# Antibody Fv designs against FAD assembly factor SdhE

Target, SdhE from unclassified Gammaproteobacteria: MLVDNISKLRWRCRRGMRELDSVLINFLDNFFVDLNQEEKEMFASLLELPDPDLHSFILGNKLSDNEVLVNLLKLIRSSIKSIN

Starting heavy (HC) and light (LC) variable domains, each numbered sequentially: VH: QVQLVQSGAEVKKPGASVKVSCKASGYTFGSYHFSWVRQAPGQGIEWMGWISPDDGSTNYAQKVQGRVTMTTDRSTSTAYMDLRSLRSDDTAVYYCARRHLKIDEDTGELIPLYVWGQGTTVTVSS VL: DVVMTQSPLSLPVTLGQPASISCRSSQSLVNSSGIIYLNWFQQRPGQSPRRLIYKASNRDSGVPDRFSGSGSGTDFTLKISRVEAEDVGFYYCMQDMGLQWTFGGGTKVEIK

All structures and binding outcomes here are computed predictions, and none comes from an experiment.

## Step 1: HC Ile103 to Asn, HC Glu109 to Thr, LC Ser33 to Gln

With asparagine in place of HC Ile103 and threonine in place of HC Glu109 (CDR-H3), plus glutamine in place of LC Ser33 (CDR-L1), the predicted result is a loss relative to the incumbent, the best design so far. Neither the start nor this variant docks convincingly, so contacts cannot explain it.

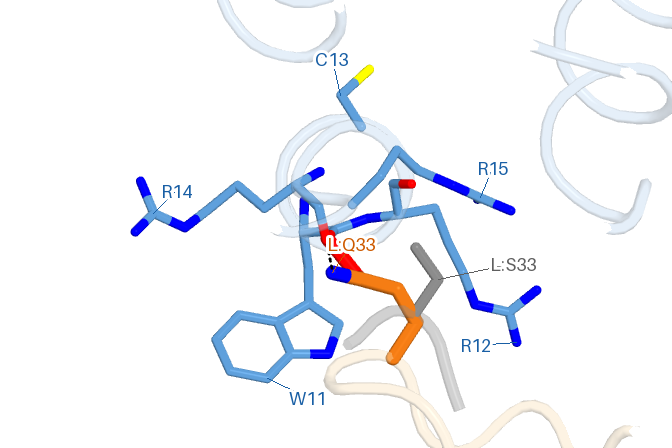
LC Ser33 (old side chain, gray) and Gln33 (new, orange) near target Trp11 to Arg15 (blue), with the old binder overlaid on the new pose. Here and below, any dashes link polar atoms that lie close in one sampled model; some don't hold up in repeat predictions, and the text doesn't count them.

## Step 2: HC Phe29 to Trp, HC Tyr32 to Leu

If tryptophan goes in place of HC Phe29 and leucine in place of HC Tyr32, the incumbent is expected to remain the better binder. One CDR-H1 ring grows and another disappears, but the pose stays uncertain.

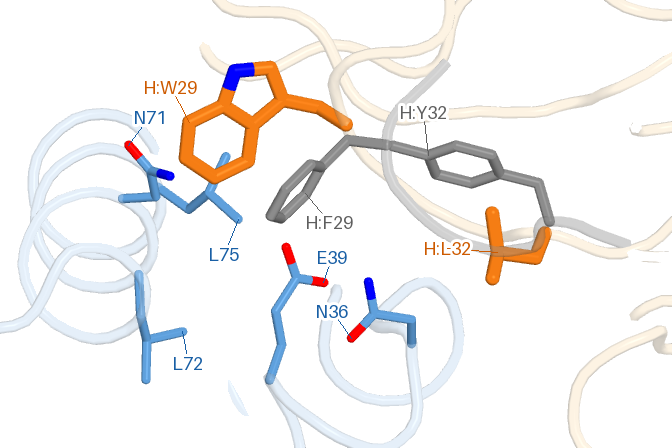
HC Trp29 and Leu32 near target Asn36, Glu39 and Leu75, with the old binder overlaid.

## Step 3: HC Arg99 to Gly

With glycine in place of HC Arg99, predicted binding goes down. CDR-H3 gives up a positive charge and gains flexibility, with no reliable pose to show which matters.

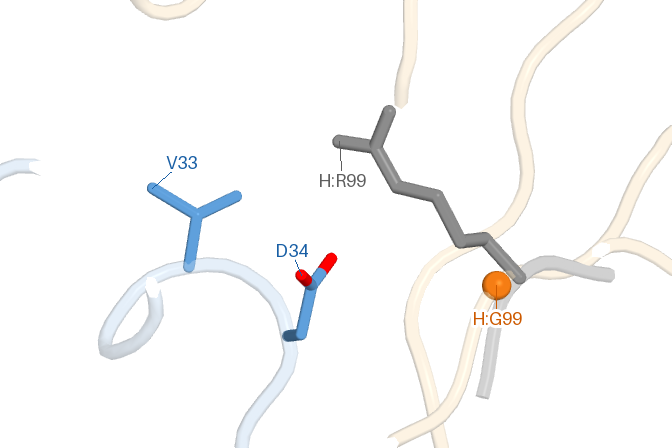
HC Gly99 near target Val33 and Asp34.

## Step 4: HC Arg99 to Phe, HC Thr107 to Arg, LC Asn31 to Ala

Phenylalanine in place of HC Arg99, arginine in place of HC Thr107 and alanine in place of LC Asn31 give a computed loss in binding. CDR-H3 keeps its net charge and CDR-L1 loses an amide, but docking remains unresolved.

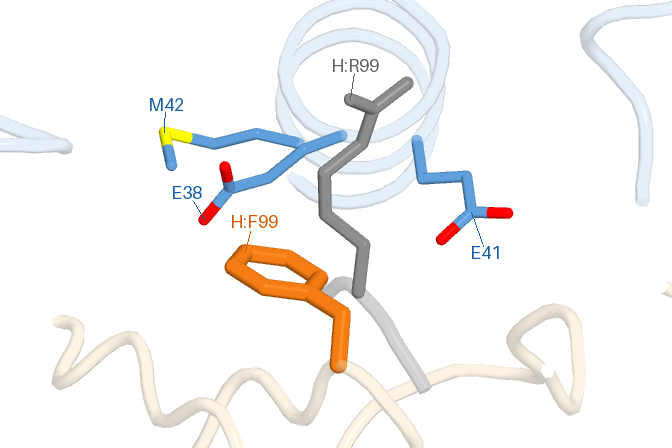
HC Phe99 near target Glu38, Glu41 and Met42, with the old binder overlaid.

## Step 5: HC Arg99 to Ile

If isoleucine goes in place of HC Arg99, the incumbent is predicted to bind better. Again no pose settles. Small, aromatic and aliphatic replacements have all lost, two as lone mutations, which suggests that arginine's charge or hydrogen bonding is useful.

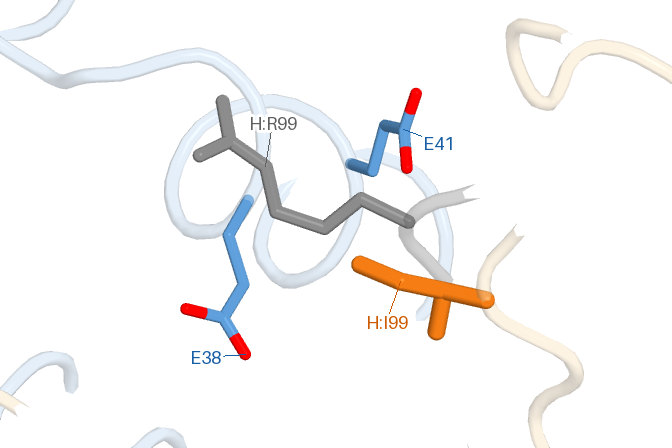
HC Ile99 near target Glu38 and Glu41, with the old binder overlaid.

## Step 6: LC Ser33 to Asn

With asparagine in place of LC Ser33, modelled binding falls. The side chain is larger and still polar, and no trustworthy contacts are available to explain the drop.

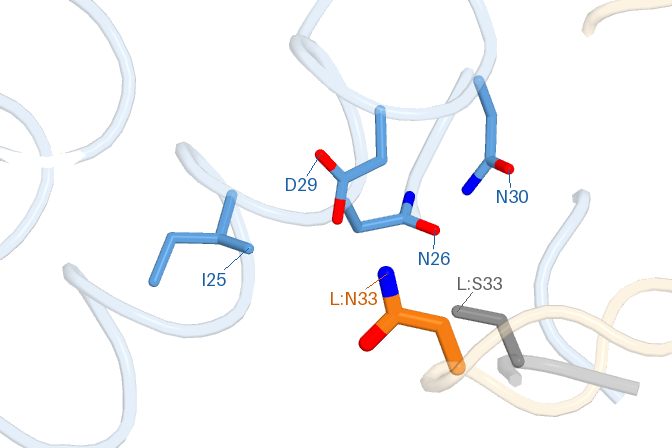
LC Asn33 near target Ile25, Asn26, Asp29 and Asn30.

## Step 7: LC Ser32 to Glu, LC Tyr37 to Asn

Glutamate in place of LC Ser32 and asparagine in place of LC Tyr37 give a predicted gain over the incumbent. A well-defined pose now appears, in which LC Glu32 lies against target Arg10 and forms a salt bridge with it. LC Asn37 makes no lasting contact. The charge pair may anchor CDR-L1, though neither mutation is tested alone. Both carry forward.

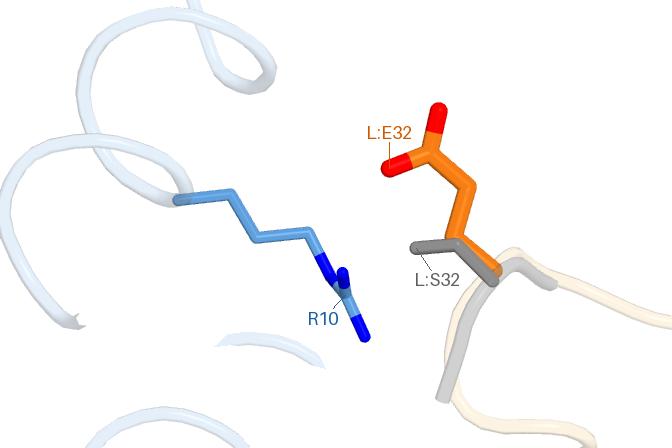
LC Glu32 beside target Arg10, with the old binder overlaid.

## Step 8: HC Phe29 to Leu, HC Asp54 to Tyr, HC Leu110 to Val

With leucine in place of HC Phe29, tyrosine in place of HC Asp54 and valine in place of HC Leu110, the incumbent is expected to bind better. The pose becomes uncertain again. In the incumbent, HC Phe29 has no stable contact, HC Asp54 (CDR-H2) hydrogen-bonds to the backbone of target Gln37, and HC Leu110 nestles among target Phe27, Phe31, Leu75, Ser78 and Ser79. Valine may underfill that largely hydrophobic site, but the other mutations could also be responsible.

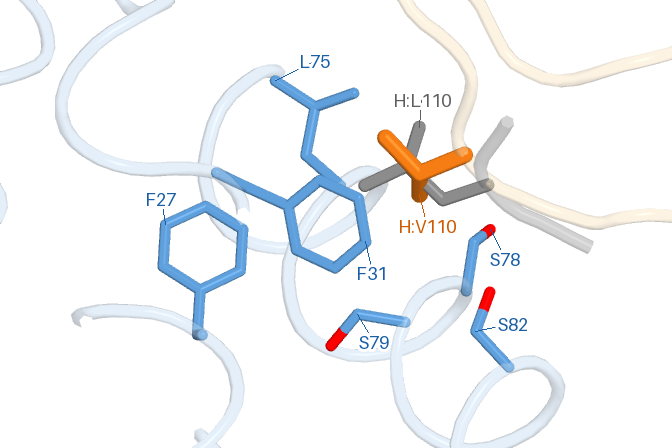
HC Val110 with target Phe27, Phe31, Leu75, Ser78, Ser79 and Ser82.

## Step 9: HC Ser31 to Thr

With threonine in place of HC Ser31, predicted binding stays about flat. Serine grazes target Leu35 and Asn36, and threonine grazes Asp34 and Asn36. An extra methyl seems to matter little at this edge, and serine stays.

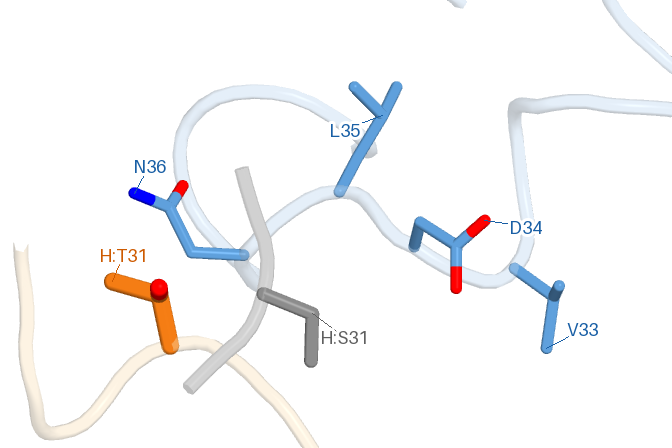
HC Thr31 near target Val33 to Asn36.

## Step 10: HC Ile103 to Met

Methionine in place of HC Ile103 gives a large predicted loss. Isoleucine rests on target Lys74, Leu75 and Ser78, whereas the variant has no dependable pose. Both residues are hydrophobic, so isoleucine's compact, branched shape probably matters.

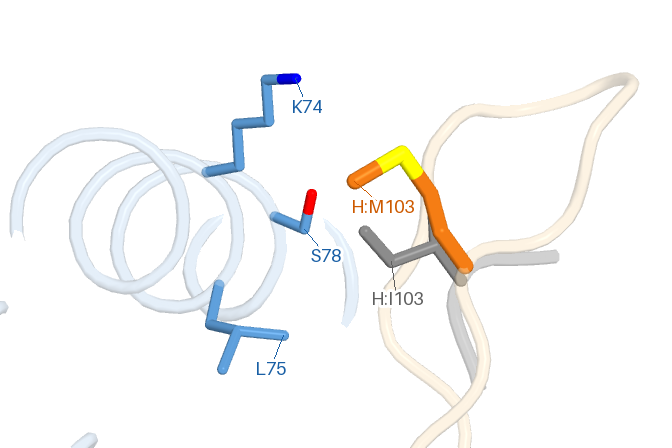
HC Met103 near target Lys74, Leu75 and Ser78.

## Step 11: LC Ile35 to Tyr

If tyrosine goes in place of LC Ile35, the incumbent is predicted to be outperformed by a wide margin. Isoleucine touches only target Asn30, while tyrosine spans Asn26, Asn30, Phe31 and Ser82. Its broad ring and polar tip plausibly suit this mixed aromatic and polar surface.

Nearby, LC Asn31 gains hydrogen bonds to target Asn26 and Asp29, LC Glu32 adds a salt bridge to Arg14, and LC Ser33 gives up its bond to Asp29. Tyrosine carries forward.

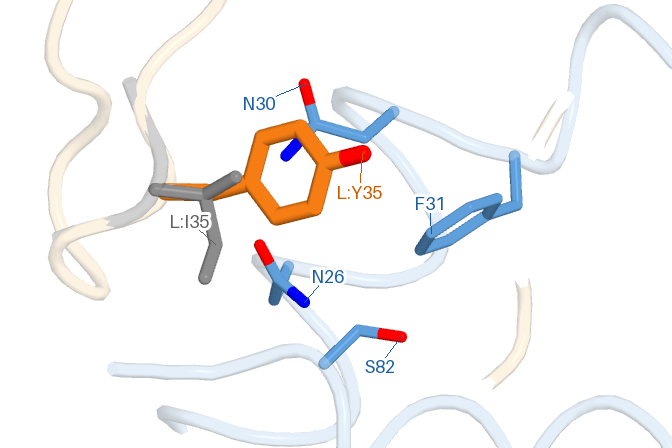
LC Tyr35 with target Asn26, Asn30, Phe31 and Ser82, with the old binder overlaid.

## Step 12: LC Ser33 to Asp

With aspartate in place of LC Ser33, computed binding drops sharply. Serine hydrogen-bonds to both the side chain and the backbone of target Ser22. Aspartate bonds to target Asn30 instead and sits close to the like charge of Asp29. HC Arg99 also loses its bond to the target Asn30 backbone, and LC Asn31 its bond to Asn26.

Repulsion probably contributes, but neutral asparagine lost here too, in an earlier background, so serine's small size may also count.

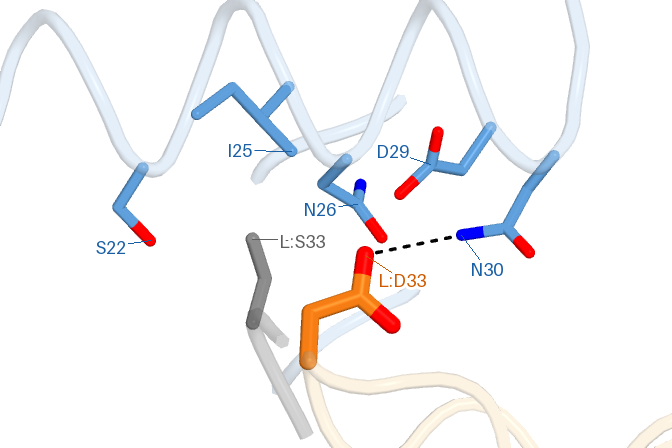
LC Asp33 with target Ser22, Ile25, Asn26, Asp29 and Asn30.

## Step 13: HC Ser31 to Phe

Phenylalanine in place of HC Ser31 gives a predicted loss. In the current incumbent, serine leans on target Asp34, and their backbones share a hydrogen bond. Phenylalanine lies on Asn36 instead, while HC Phe29 leaves target Leu75 and LC Asn31 loses its bond to Asn26. This polar edge appears to accept threonine more readily than a bulky ring.

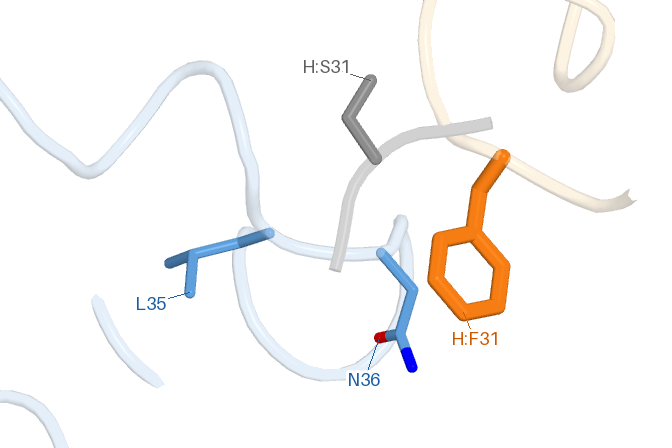
HC Phe31 near target Leu35 and Asn36, with the old binder overlaid.

## Step 14: HC Ile103 to Asp, LC Asn31 to Lys, LC Ser33 to His

With aspartate in place of HC Ile103, lysine in place of LC Asn31 and histidine in place of LC Ser33, the incumbent is expected to bind far better. HC Asp103 trades isoleucine's packing for a hydrogen bond to target Ser78. LC Lys31 bonds to target Asn30 and the Asp29 backbone, leaving Asn26. LC His33 still bonds to target Ser22, but no longer to its backbone.

HC Leu110 also loses a backbone bond to target Ser82. The new polar contacts apparently fail to compensate, though no single mutation can be blamed.

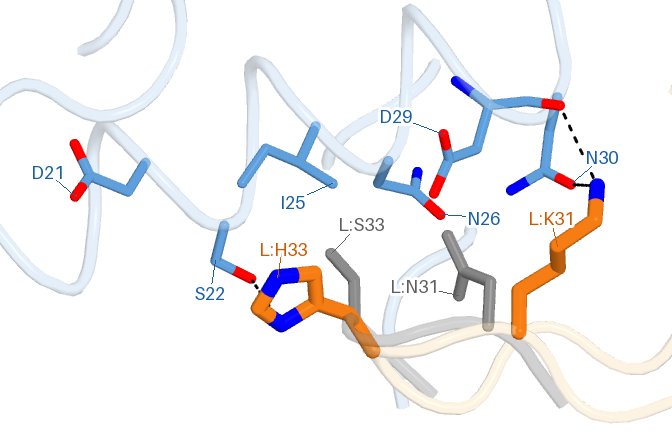
LC His33 and Lys31 with target Ser22, Ile25, Asn26, Asp29 and Asn30.

## Step 15: HC Phe29 to His, HC Gly30 to Asn, HC Leu113 to Met

With histidine in place of HC Phe29, asparagine in place of HC Gly30 and methionine in place of HC Leu113, predicted binding goes up. None of the new residues holds a target contact. Phenylalanine's packing on target Leu75 disappears, as do glycine's faint contacts around Asn36.

Meanwhile, HC Ser31 settles on target Asn36 and HC Pro112 on target Phe31. The benefit may come indirectly through loop shape, and cannot be assigned to one mutation. All three carry forward.

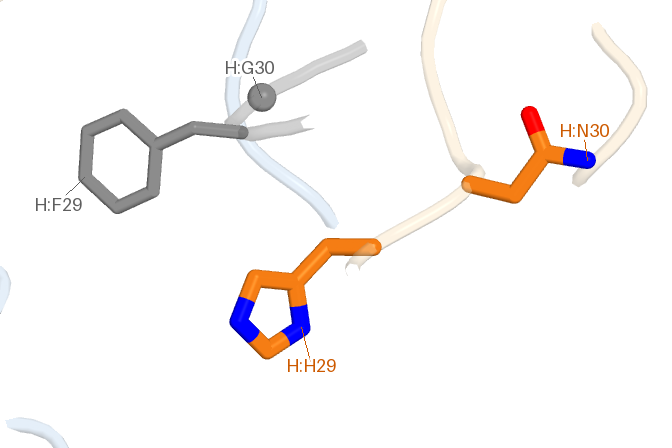
HC His29 and Asn30, with the old binder overlaid and no target residue close enough to draw.

## Step 16: LC Met97 to Lys

Lysine in place of LC Met97 gives predicted parity with the incumbent. Neither side chain engages the target from this CDR-L3 position, which likely explains the tolerance. Methionine stays.

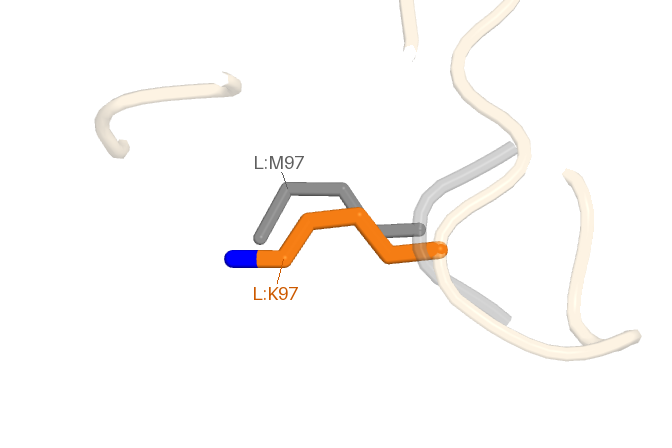
LC Lys97, with no target residue close enough to draw.

## The resulting design

The best design comes from step 15 and combines HC His29, Asn30 and Met113 with LC Glu32, Tyr35 and Asn37. It has a confidently modelled interface and is predicted to bind far better than the start.

Its sequence: VH: QVQLVQSGAEVKKPGASVKVSCKASGYTHNSYHFSWVRQAPGQGIEWMGWISPDDGSTNYAQKVQGRVTMTTDRSTSTAYMDLRSLRSDDTAVYYCARRHLKIDEDTGELIPMYVWGQGTTVTVSS VL: DVVMTQSPLSLPVTLGQPASISCRSSQSLVNESGYINLNWFQQRPGQSPRRLIYKASNRDSGVPDRFSGSGSGTDFTLKISRVEAEDVGFYYCMQDMGLQWTFGGGTKVEIK

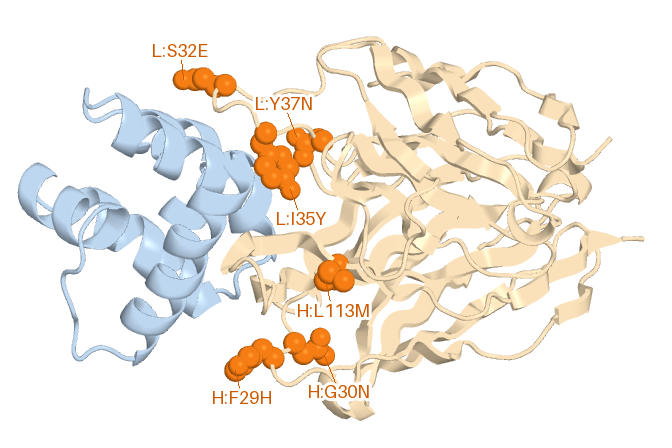
The whole final complex, with the target pale blue, the binder pale orange and side chains that differ from the start as orange spheres.

## What SdhE wants from a binder

In CDR-H3, the predictions favor branched hydrophobic side chains on the target's helices. HC Ile103 covers Lys74, Leu75 and Ser78, while HC Leu110 packs on Phe31 and Leu75 and bonds through its backbone to Ser78 and Ser82. HC Leu101 and Pro112 add to the cover on target Phe31. Arginine is favored at HC 99, where it forms a salt bridge with target Asp34 and a hydrogen bond to the Asn30 backbone.

In CDR-L1, they favor tyrosine at LC 35, the clearest gain from a lone mutation, spanning target Asn26, Asn30, Phe31 and Ser82. Around it, the modelled interface uses an acid at LC 32 for target Arg10 and Arg14, a small hydroxyl at LC 33 for Ser22, and amides at LC 31 for Asn26 and Asp29 and at LC 37 for Asn30.

The predictions argue against an acid or a larger residue at LC 33, a bulky ring at HC 31, and replacing HC Arg99 or HC Ile103, even when the substitute for isoleucine is as similar as methionine.